The starting design was a 93-residue helical minibinder that lay with its second helix across the strands and neighbouring loops of its target, an ester cyclase from Chloroflexota. All structures here were computed, and each statement about binding is a prediction drawn from a modelled interface, not a measurement.

Target sequence, possibly one domain of the protein: MVSQHKSAKITYQENLQVIQAFFESHDPVSFFAEDAEFYDMSQPEPLRGREAIGAMMHMMYQEAFSDARPESQGLMAGENAVVAEFIFHGKNTGSLMGAPPTSKTVAVPMIAVYEVEGSKIQRARLYYDSATMGRQLGLIE

Starting binder: MSLSERARELIEEYGDRRRSLVRDPERGQSLNMAIGYLEMIKTLGPHSRGEELPEETVRRIEEALEEVKELLSAEEPDYERALEVAREAARLL

The two are predicted to dock like this:
């Protein structure tokens, strides 16, 4: 019988590859587990399930912002999670949360913690400065 | 106590304070980002990239976490400085 022991370094590399692929994917929703949870830590309620997460991602990456993209500032794997520092870029050319487009460009620093199991994201927590984003959009002072 | 446990305690003690800062969103968002860096330390420490951190690095992060605690527990908390200290500590991972 062969025990499938991996060194921690190999496991960390596999986790990094999942999240790197996720950031580069044309179908990022597929990287979430069916029952995944997504916590936007600037919002009171998490999103539960791939469908809800997909709706949020479509709003942010397909509808509200043209050319929306994360600019990686670093990925670092832990044993069962990957931490990403990135800048969210986009031009607000579509409706965001029912508000009309502003034509403004955003560049918002973000930190995300992705818990990875079985090559899927099981839980994500996103931290960012929503006041800075609001100011960049011209919606607050 | 491990780096992860130390970071977890700070997140638990101070993370919900964001709700009391609604009238001061600059401070609230500084705290939110500081908690993000503490999550990084909780998630990764005391290891990075599958290897244990050097003892000196662990000591430096421990000192930074204690400074964050002092800044957040002060009578007049300094959320911007807490963010800076947490960010610098996370860079050592």
């Amino acid at each position: 019988m062969v025990s499938q022991h991996k060194s921690a370094k190999i496991t960390y590399q596999e986790n990094l590859q999942v999240i790197q692929a996720f950031f580069e994917s044309h179908d990022p929703v597929s990287f979430f587990a069916e029952d995944a949870e997504f916590y936007d830590m600037s919002q009171p309620e998490p999103l539960r399930g791939r469908e809800a997460i997909g709706a949020m991602m479509h709003m942010m990456y397909q509808e509200a912002f043209s050319d929306a993209r994360p600019e990686s500032q670093g990925l670092m794997a832990g044993e069962n999670a990957v931490v990403a520092e990135f800048i969210f870029h986009g031009k607000n050319t579509g409706s965001l949360m029912g508000a009309p487009p502003t034509s403004k460009t955003v560049a918002v620093p973000m930190i995300a913690v992705y818990e990875v199991e079985g090559s899927k994201i099981q839980r994500a927590r996103l931290y960012y400065d929503s006041a800075t984003m609001g100011r960049q959009l011209g919606l607050i002072e | 106590m491990s780096l992860s446990e130390r970071a977890r305690e700070l997140i638990e003690e101070y993370g919900d304070r964001r709700r009391s800062l609604v009238r001061d969103p600059e401070r609230g968002q500084s705290l939110n980002m500081a908690i993000g860096y503490l999550e990084m330390i909780k998630t990764l420490g005391p290891h990075s990239r599958g290897e244990e951190l050097p003892e000196e690095t662990v000591r430096r992060i421990e000192e930074a976490l204690e400074e964050v605690k002092e800044l957040l527990s002060a009578e007049e908390p300094d959320y911007e400085r807490a963010l800076e200290v947490a960010r610098e500590a996370a860079r050592l991972l």

Near the beginning of helix 2, binder Q29 and N32 hydrogen-bonded to target loop residue Y128 or to nearby S130 and S42. In the middle, binder M33, I35, Y37 and E39 covered target I111, Y127 and E85. Farther along, binder M40, T43 and L44 met a hydrophobic patch around target M76, A81 and V83, and R49 reached M76 from the following loop. This design was the first baseline, the running best against which a variant was judged.

The first variant combined T43->E and S48->A, and it outperformed the baseline in silico. Glutamate kept the threonine's contacts with target A81 and V83 and extended to V113, a reminder that a charged residue also has carbons to bury. In the binder loop, a faint contact with target Y12 gave way to an equally faint one with M76. The longer reach at 43 was a plausible cause, though the two changes were not separated. Both were carried forward.

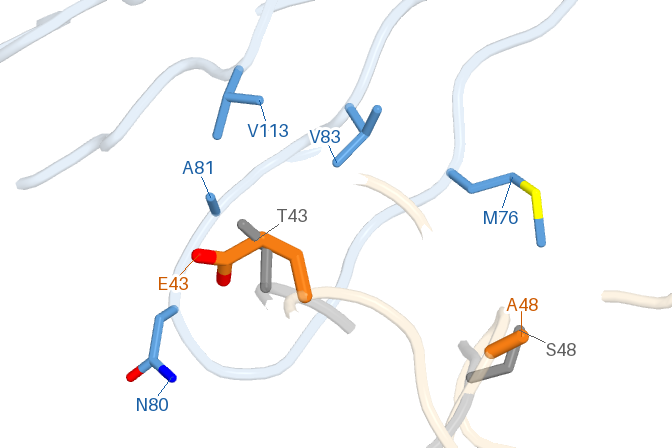
T43->E and S48->A near target M76, A81, V83 and V113, with old side chains in gray, new ones in orange and target residues in blue. Only one of the repeated predictions is pictured each time, with dashes for its possible hydrogen bonds; some don't hold up in repeat predictions, and the text doesn't count them.

With Y37->Q and E39->N, predicted affinity fell sharply. Binder Y37 had hydrogen-bonded to target E85 and leaned on I111, while E39 had lain against V113 and Y127 and hydrogen-bonded to the latter. The variant could not be placed reliably on the target, so its contacts were unknown. Removing a ring and a charge together may have stripped too much from the middle of the helix.

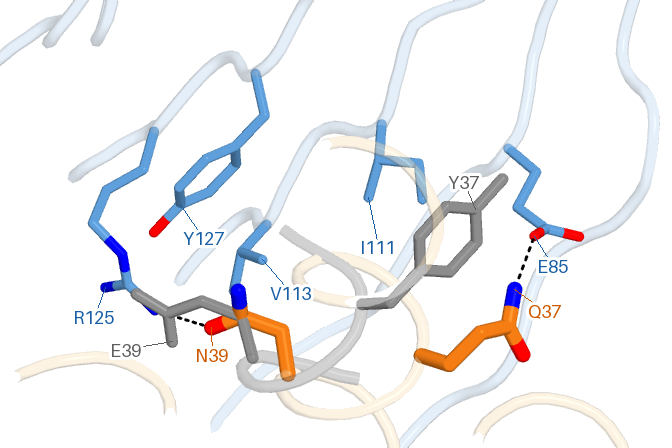
Y37->Q and E39->N, with target E85, I111, V113, R125 and Y127.

The pair N32->L and E43->D underperformed in silico by a wide margin. Leucine rested on target Y127 but could not reproduce the asparagine's hydrogen bonds to S42 and the Y128 backbone. The shorter acid at 43 formed a salt bridge with target R125 but left A81, V83 and V113. The binder also shifted, losing the bond from Q29 to the target S130 backbone and the contacts of L44 and R49 with M76. The new interactions apparently did not repay these losses.

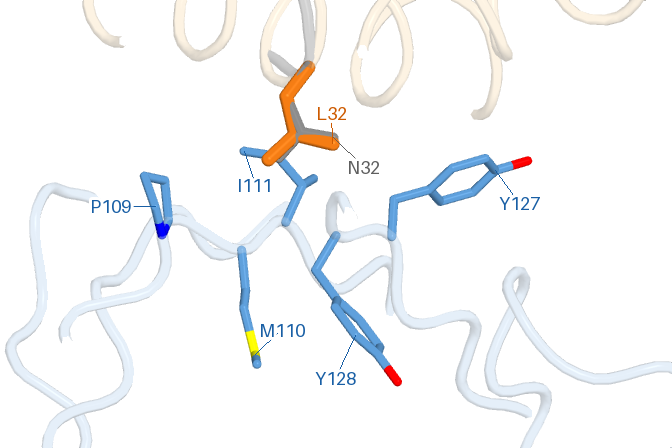
N32->L near target I111, Y127 and Y128, with the old binder superimposed on the new pose.

Predicted affinity rose with I35->V and L44->I. Each kept its partners, target Y127 for position 35 and M76, A77 and V83 for position 44. Elsewhere, binder H47 gained contact with target Y12, and L93 with M76. Small changes in hydrophobic shape may have let the binder settle more closely, and both substitutions entered the baseline.

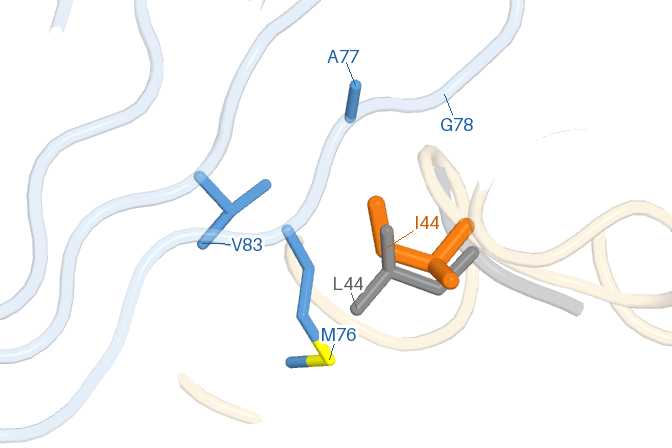
L44->I beside target M76, A77, G78 and V83.

Next came P25->F with E39->Y, for a large decrease in predicted affinity. Phenylalanine lay against target S130 and A131, where proline had only brushed A131. Tyrosine still covered V113 and Y127, but exchanged the glutamate's salt bridge with target R125 and hydrogen bond to Y127 for a neutral hydrogen bond and packing with R125. Binder E43 lost the salt bridge it had by then formed with R125, and H47 left Y12. Added aromatic surface seemed a poor trade for charge pairing.

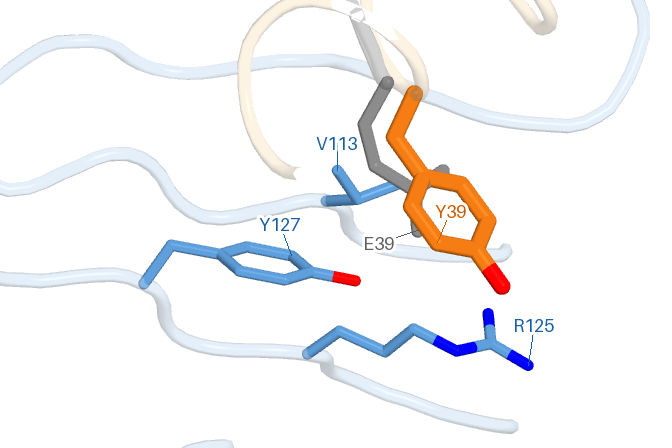
E39->Y with target V113, R125 and Y127.

The variant carrying Q29->F and G36->F fell far below the baseline in predicted affinity, and yielded no trustworthy bound arrangement. Glutamine had hydrogen-bonded to both the side chain and backbone of target S130, which phenylalanine's ring cannot do. Glycine had sat close to target I111 and Y127, where a ring might not fit. Either change could have been responsible.

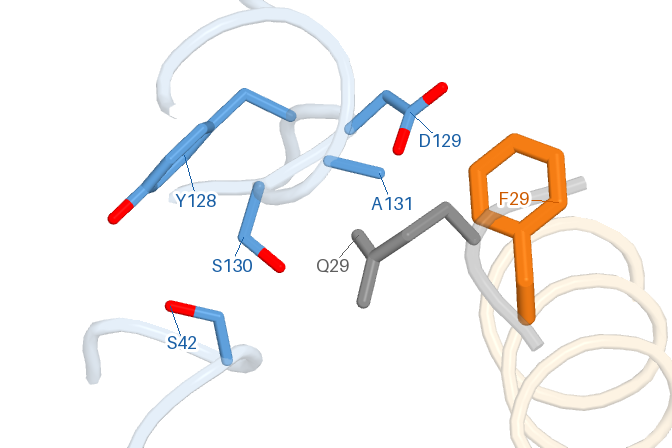
Q29->F near target S42, D129, S130 and A131.

On its own, M40->L lowered predicted affinity. Methionine had spanned target M76 and V83, whereas the shorter, branched leucine reached only V83. Binder R49 also came away from M76, and H47 from Y12. In this setting, methionine's reach appeared to help seat the end of the helix and the loop beyond it.

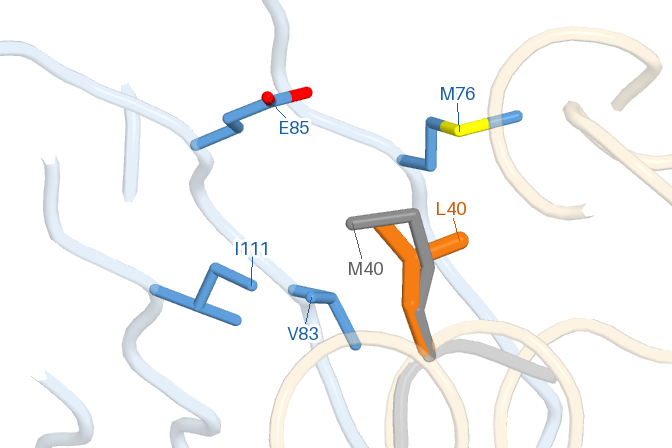
M40->L among target M76, V83, E85 and I111.

R49->S together with E51->Y left predicted affinity about the same. Serine gave up the arginine's contact with target M76 but hydrogen-bonded to the A77 backbone, including through its own main chain. Tyrosine replaced a salt bridge to target K9 with a hydrogen bond, and binder H47 lost Y12. Gains and losses may have cancelled, and the baseline was kept.

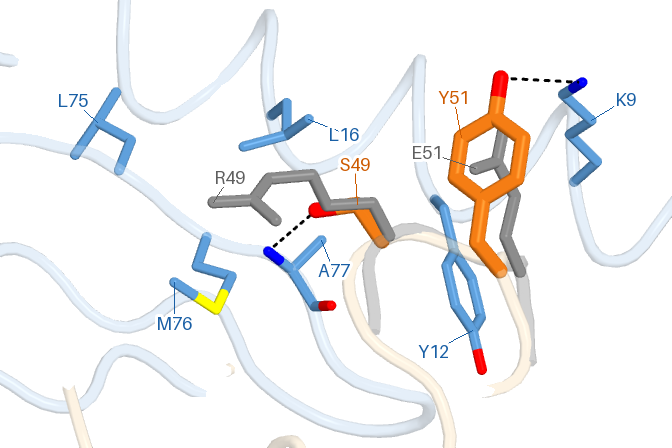
R49->S and E51->Y, with target K9, Y12, M76 and A77.

The single substitution G50->K made little difference in silico. Glycine had only grazed target Y12 and A77, and lysine found no lasting partner. A new hydrogen bond from binder Q29 to target S42 brought no evident benefit, and the lysine was not adopted.

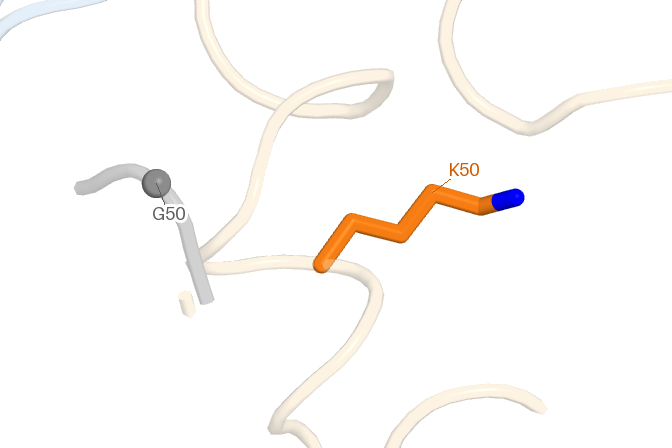
G50->K with the old binder superimposed on the new pose and no target residue near enough to draw.

Predicted affinity decreased when Q29->N was paired with M40->V. Asparagine kept the hydrogen bonds to target S130 and added one to D129, but no longer lay snugly against S130 and A131, and binder N32 lost its bond to target S42. Valine, like leucine before it, reached V83 but not M76. Shortening both side chains probably cost more packing than the new bond returned.

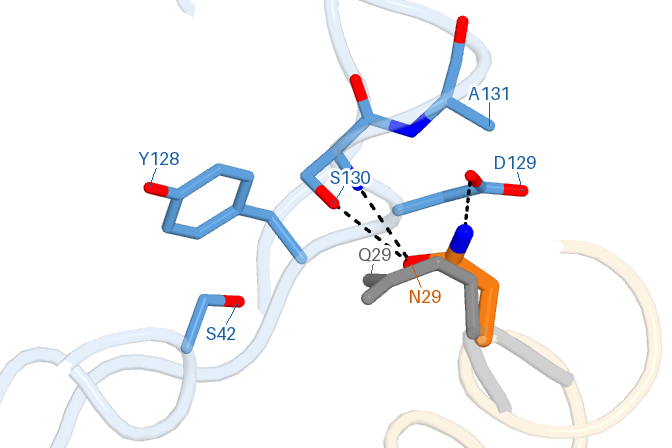
Q29->N beside target S42, D129, S130 and A131.

E39->D, made alone, outperformed the baseline in silico and was carried forward. Aspartate retained the salt bridge to target R125, the hydrogen bond to Y127 and the packing against V113 and Y127, while binder M40 gained contact with target E85. The contacts did not clearly explain the gain. One inference is that a shorter, less flexible acid held the same partners with a better fit.

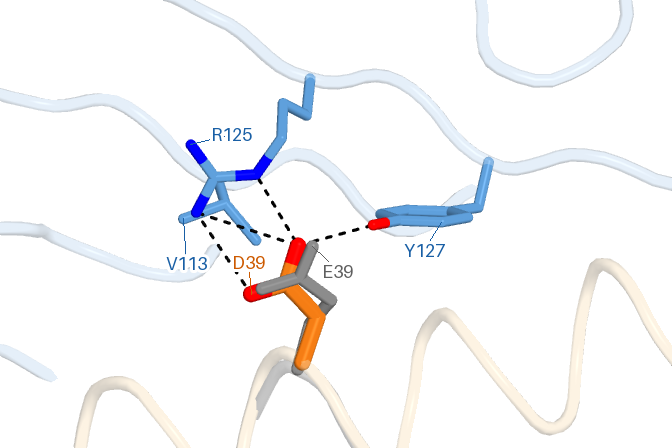
E39->D with target V113, R125 and Y127.

M40->L returned alongside R49->N, and predicted affinity increased. Leucine again touched only target V83, but the methionine in this baseline lay against V83 and E85 and no longer reached M76, so there may have been less to lose. Asparagine gave up the arginine's contact with M76, kept a main-chain hydrogen bond to target A77 and added a side-chain bond to that backbone. Since leucine alone had hurt earlier, asparagine was a tempting explanation, but the background had changed too. Both substitutions joined the baseline.

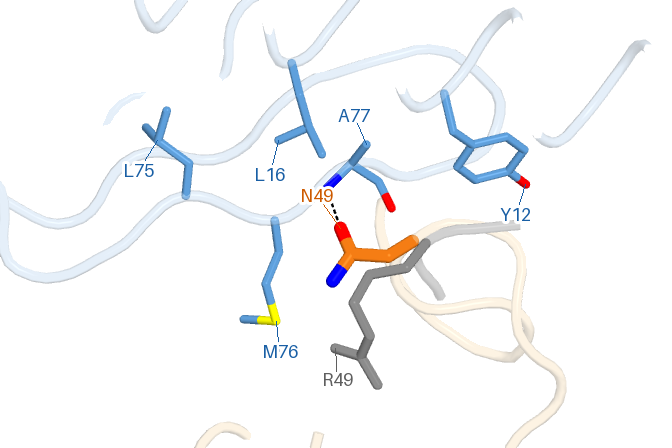
R49->N near target Y12, L75, M76 and A77.

With D39->Y and N49->I, the design underperformed severely in silico. No dependable complex emerged. Tyrosine removed the charge that had paired with target R125, and isoleucine's side chain could not hydrogen-bond to the A77 backbone. The result echoed the earlier tyrosine at 39, again without isolating it.

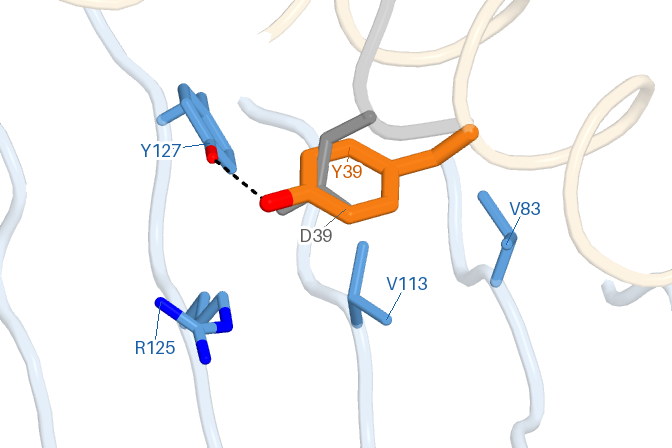
D39->Y with target V83, V113, R125 and Y127.

Predicted affinity held steady with R18->K and L40->Q. On helix 1, lysine hydrogen-bonded to the backbone of target M41, which arginine by then only skimmed, and binder N32 also gained contact with M41. Glutamine met target V83 as leucine had, suggesting that this contact did not require a wholly nonpolar side chain. The baseline stood.

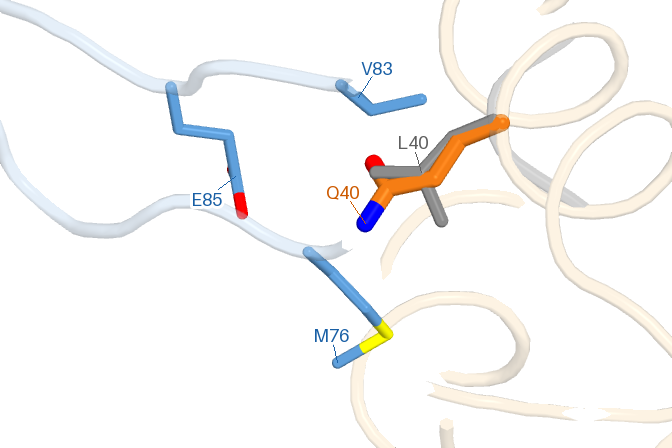
L40->Q near target M76, V83 and E85.

R18->Q and L40->V likewise performed on a par with the baseline in silico. Glutamine stayed at the fringe of target M41, and valine kept V83. Binder V22 picked up target S42, Y37 hydrogen-bonded to E85, and Q29 moved its packing from S130 to A131. Positions 18 and 40 both appeared tolerant in this background, and neither substitution was kept.

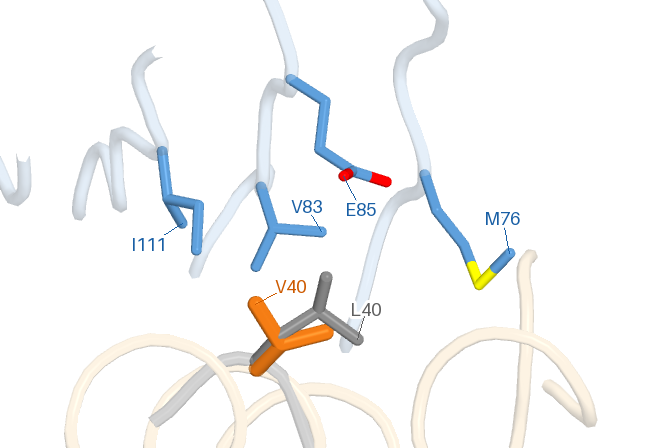
L40->V near target M76, V83, E85 and I111.

After D39->M and E51->S, predicted affinity dropped steeply. Methionine preserved the packing against target V113 and Y127 but lost the salt bridge to R125 and the hydrogen bond to Y127. Binder E43 lost its bridge to R125 too, and serine at 51 let go of target K9. Because an earlier variant had surrendered the K9 salt bridge without net harm, position 39 was the likelier cause.

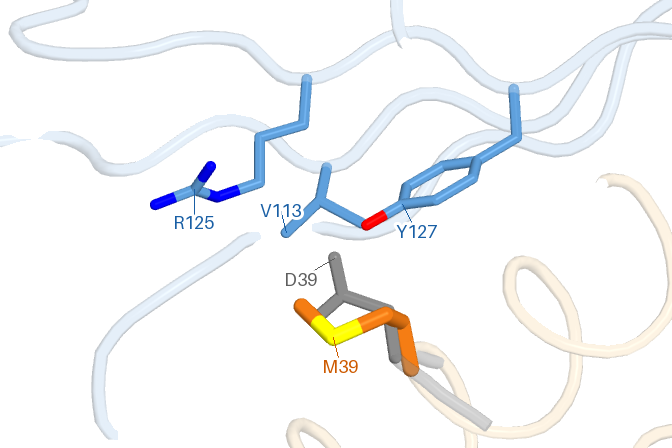
D39->M with target V113, R125 and Y127.

The combination of E43->M and E51->Q left predicted affinity essentially unchanged and was not adopted. Methionine kept target A81 and V113 and lost the salt bridge to R125, but it also turned an unfavourable approach to negatively charged target E115 into a packing contact. Glutamine retained only a light touch on K9, and binder Y37 gained a hydrogen bond to target E85. With D39 in place, the charges at 43 and 51 seemed dispensable.

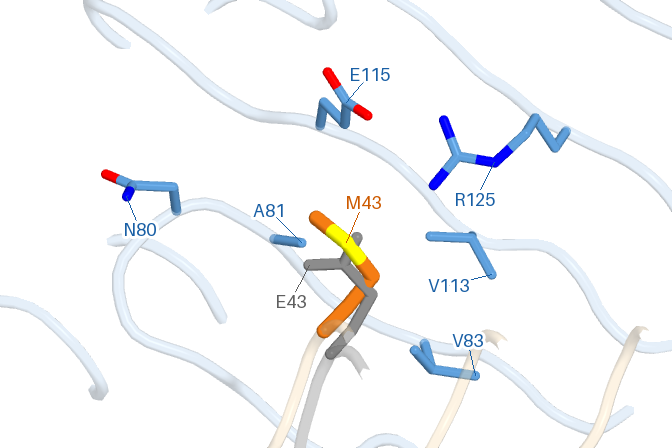
E43->M near target A81, V113, E115 and R125.

The best design overall therefore carried I35->V, E39->D, M40->L, T43->E, L44->I, S48->A and R49->N. It far outperformed the starting design in silico, and its interface was modelled with confidence.

Final binder: MSLSERARELIEEYGDRRRSLVRDPERGQSLNMAVGYLDLIKEIGPHANGEELPEETVRRIEEALEEVKELLSAEEPDYERALEVAREAARLL

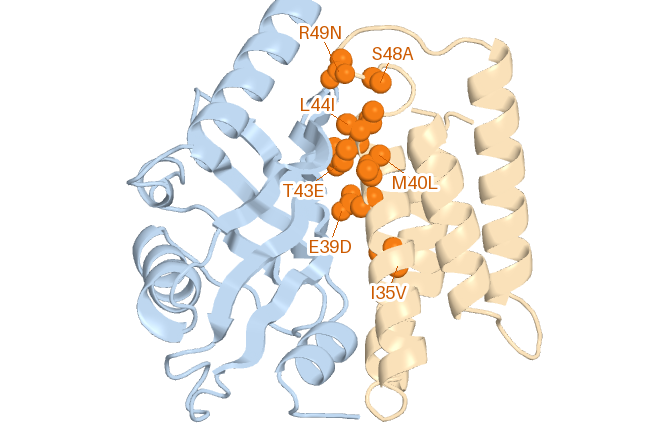
The final complex, with the target in pale blue, the binder in pale orange and side chains that differ from the start as orange spheres.

For this target, the predictions favored above all an acid at binder position 39, facing target R125 and Y127, with aspartate ahead of glutamate. Every variant with a neutral residue there did far worse, although each also carried a second substitution. The better designs kept hydrogen-bonding amides at 29 and 32 for target S130 and Y128, glycine at 36, and M33 and Y37 over target I111. They placed compact hydrophobic residues at 35, against Y127, and at 44, against M76, A77 and V83.

The predictions also favored a side chain at binder position 43 long enough to reach target A81 and V113, charged or not, and a small polar residue at 49 able to bond to the A77 backbone. Position 40 accepted several ways of touching V83 once D39 and N49 were present, and positions 18, 50 and 51 appeared to offer latitude. What the predictions warned against was crowding the helix face with bulky rings, or trading its hydrogen bonds and its central charge pair for hydrophobic surface.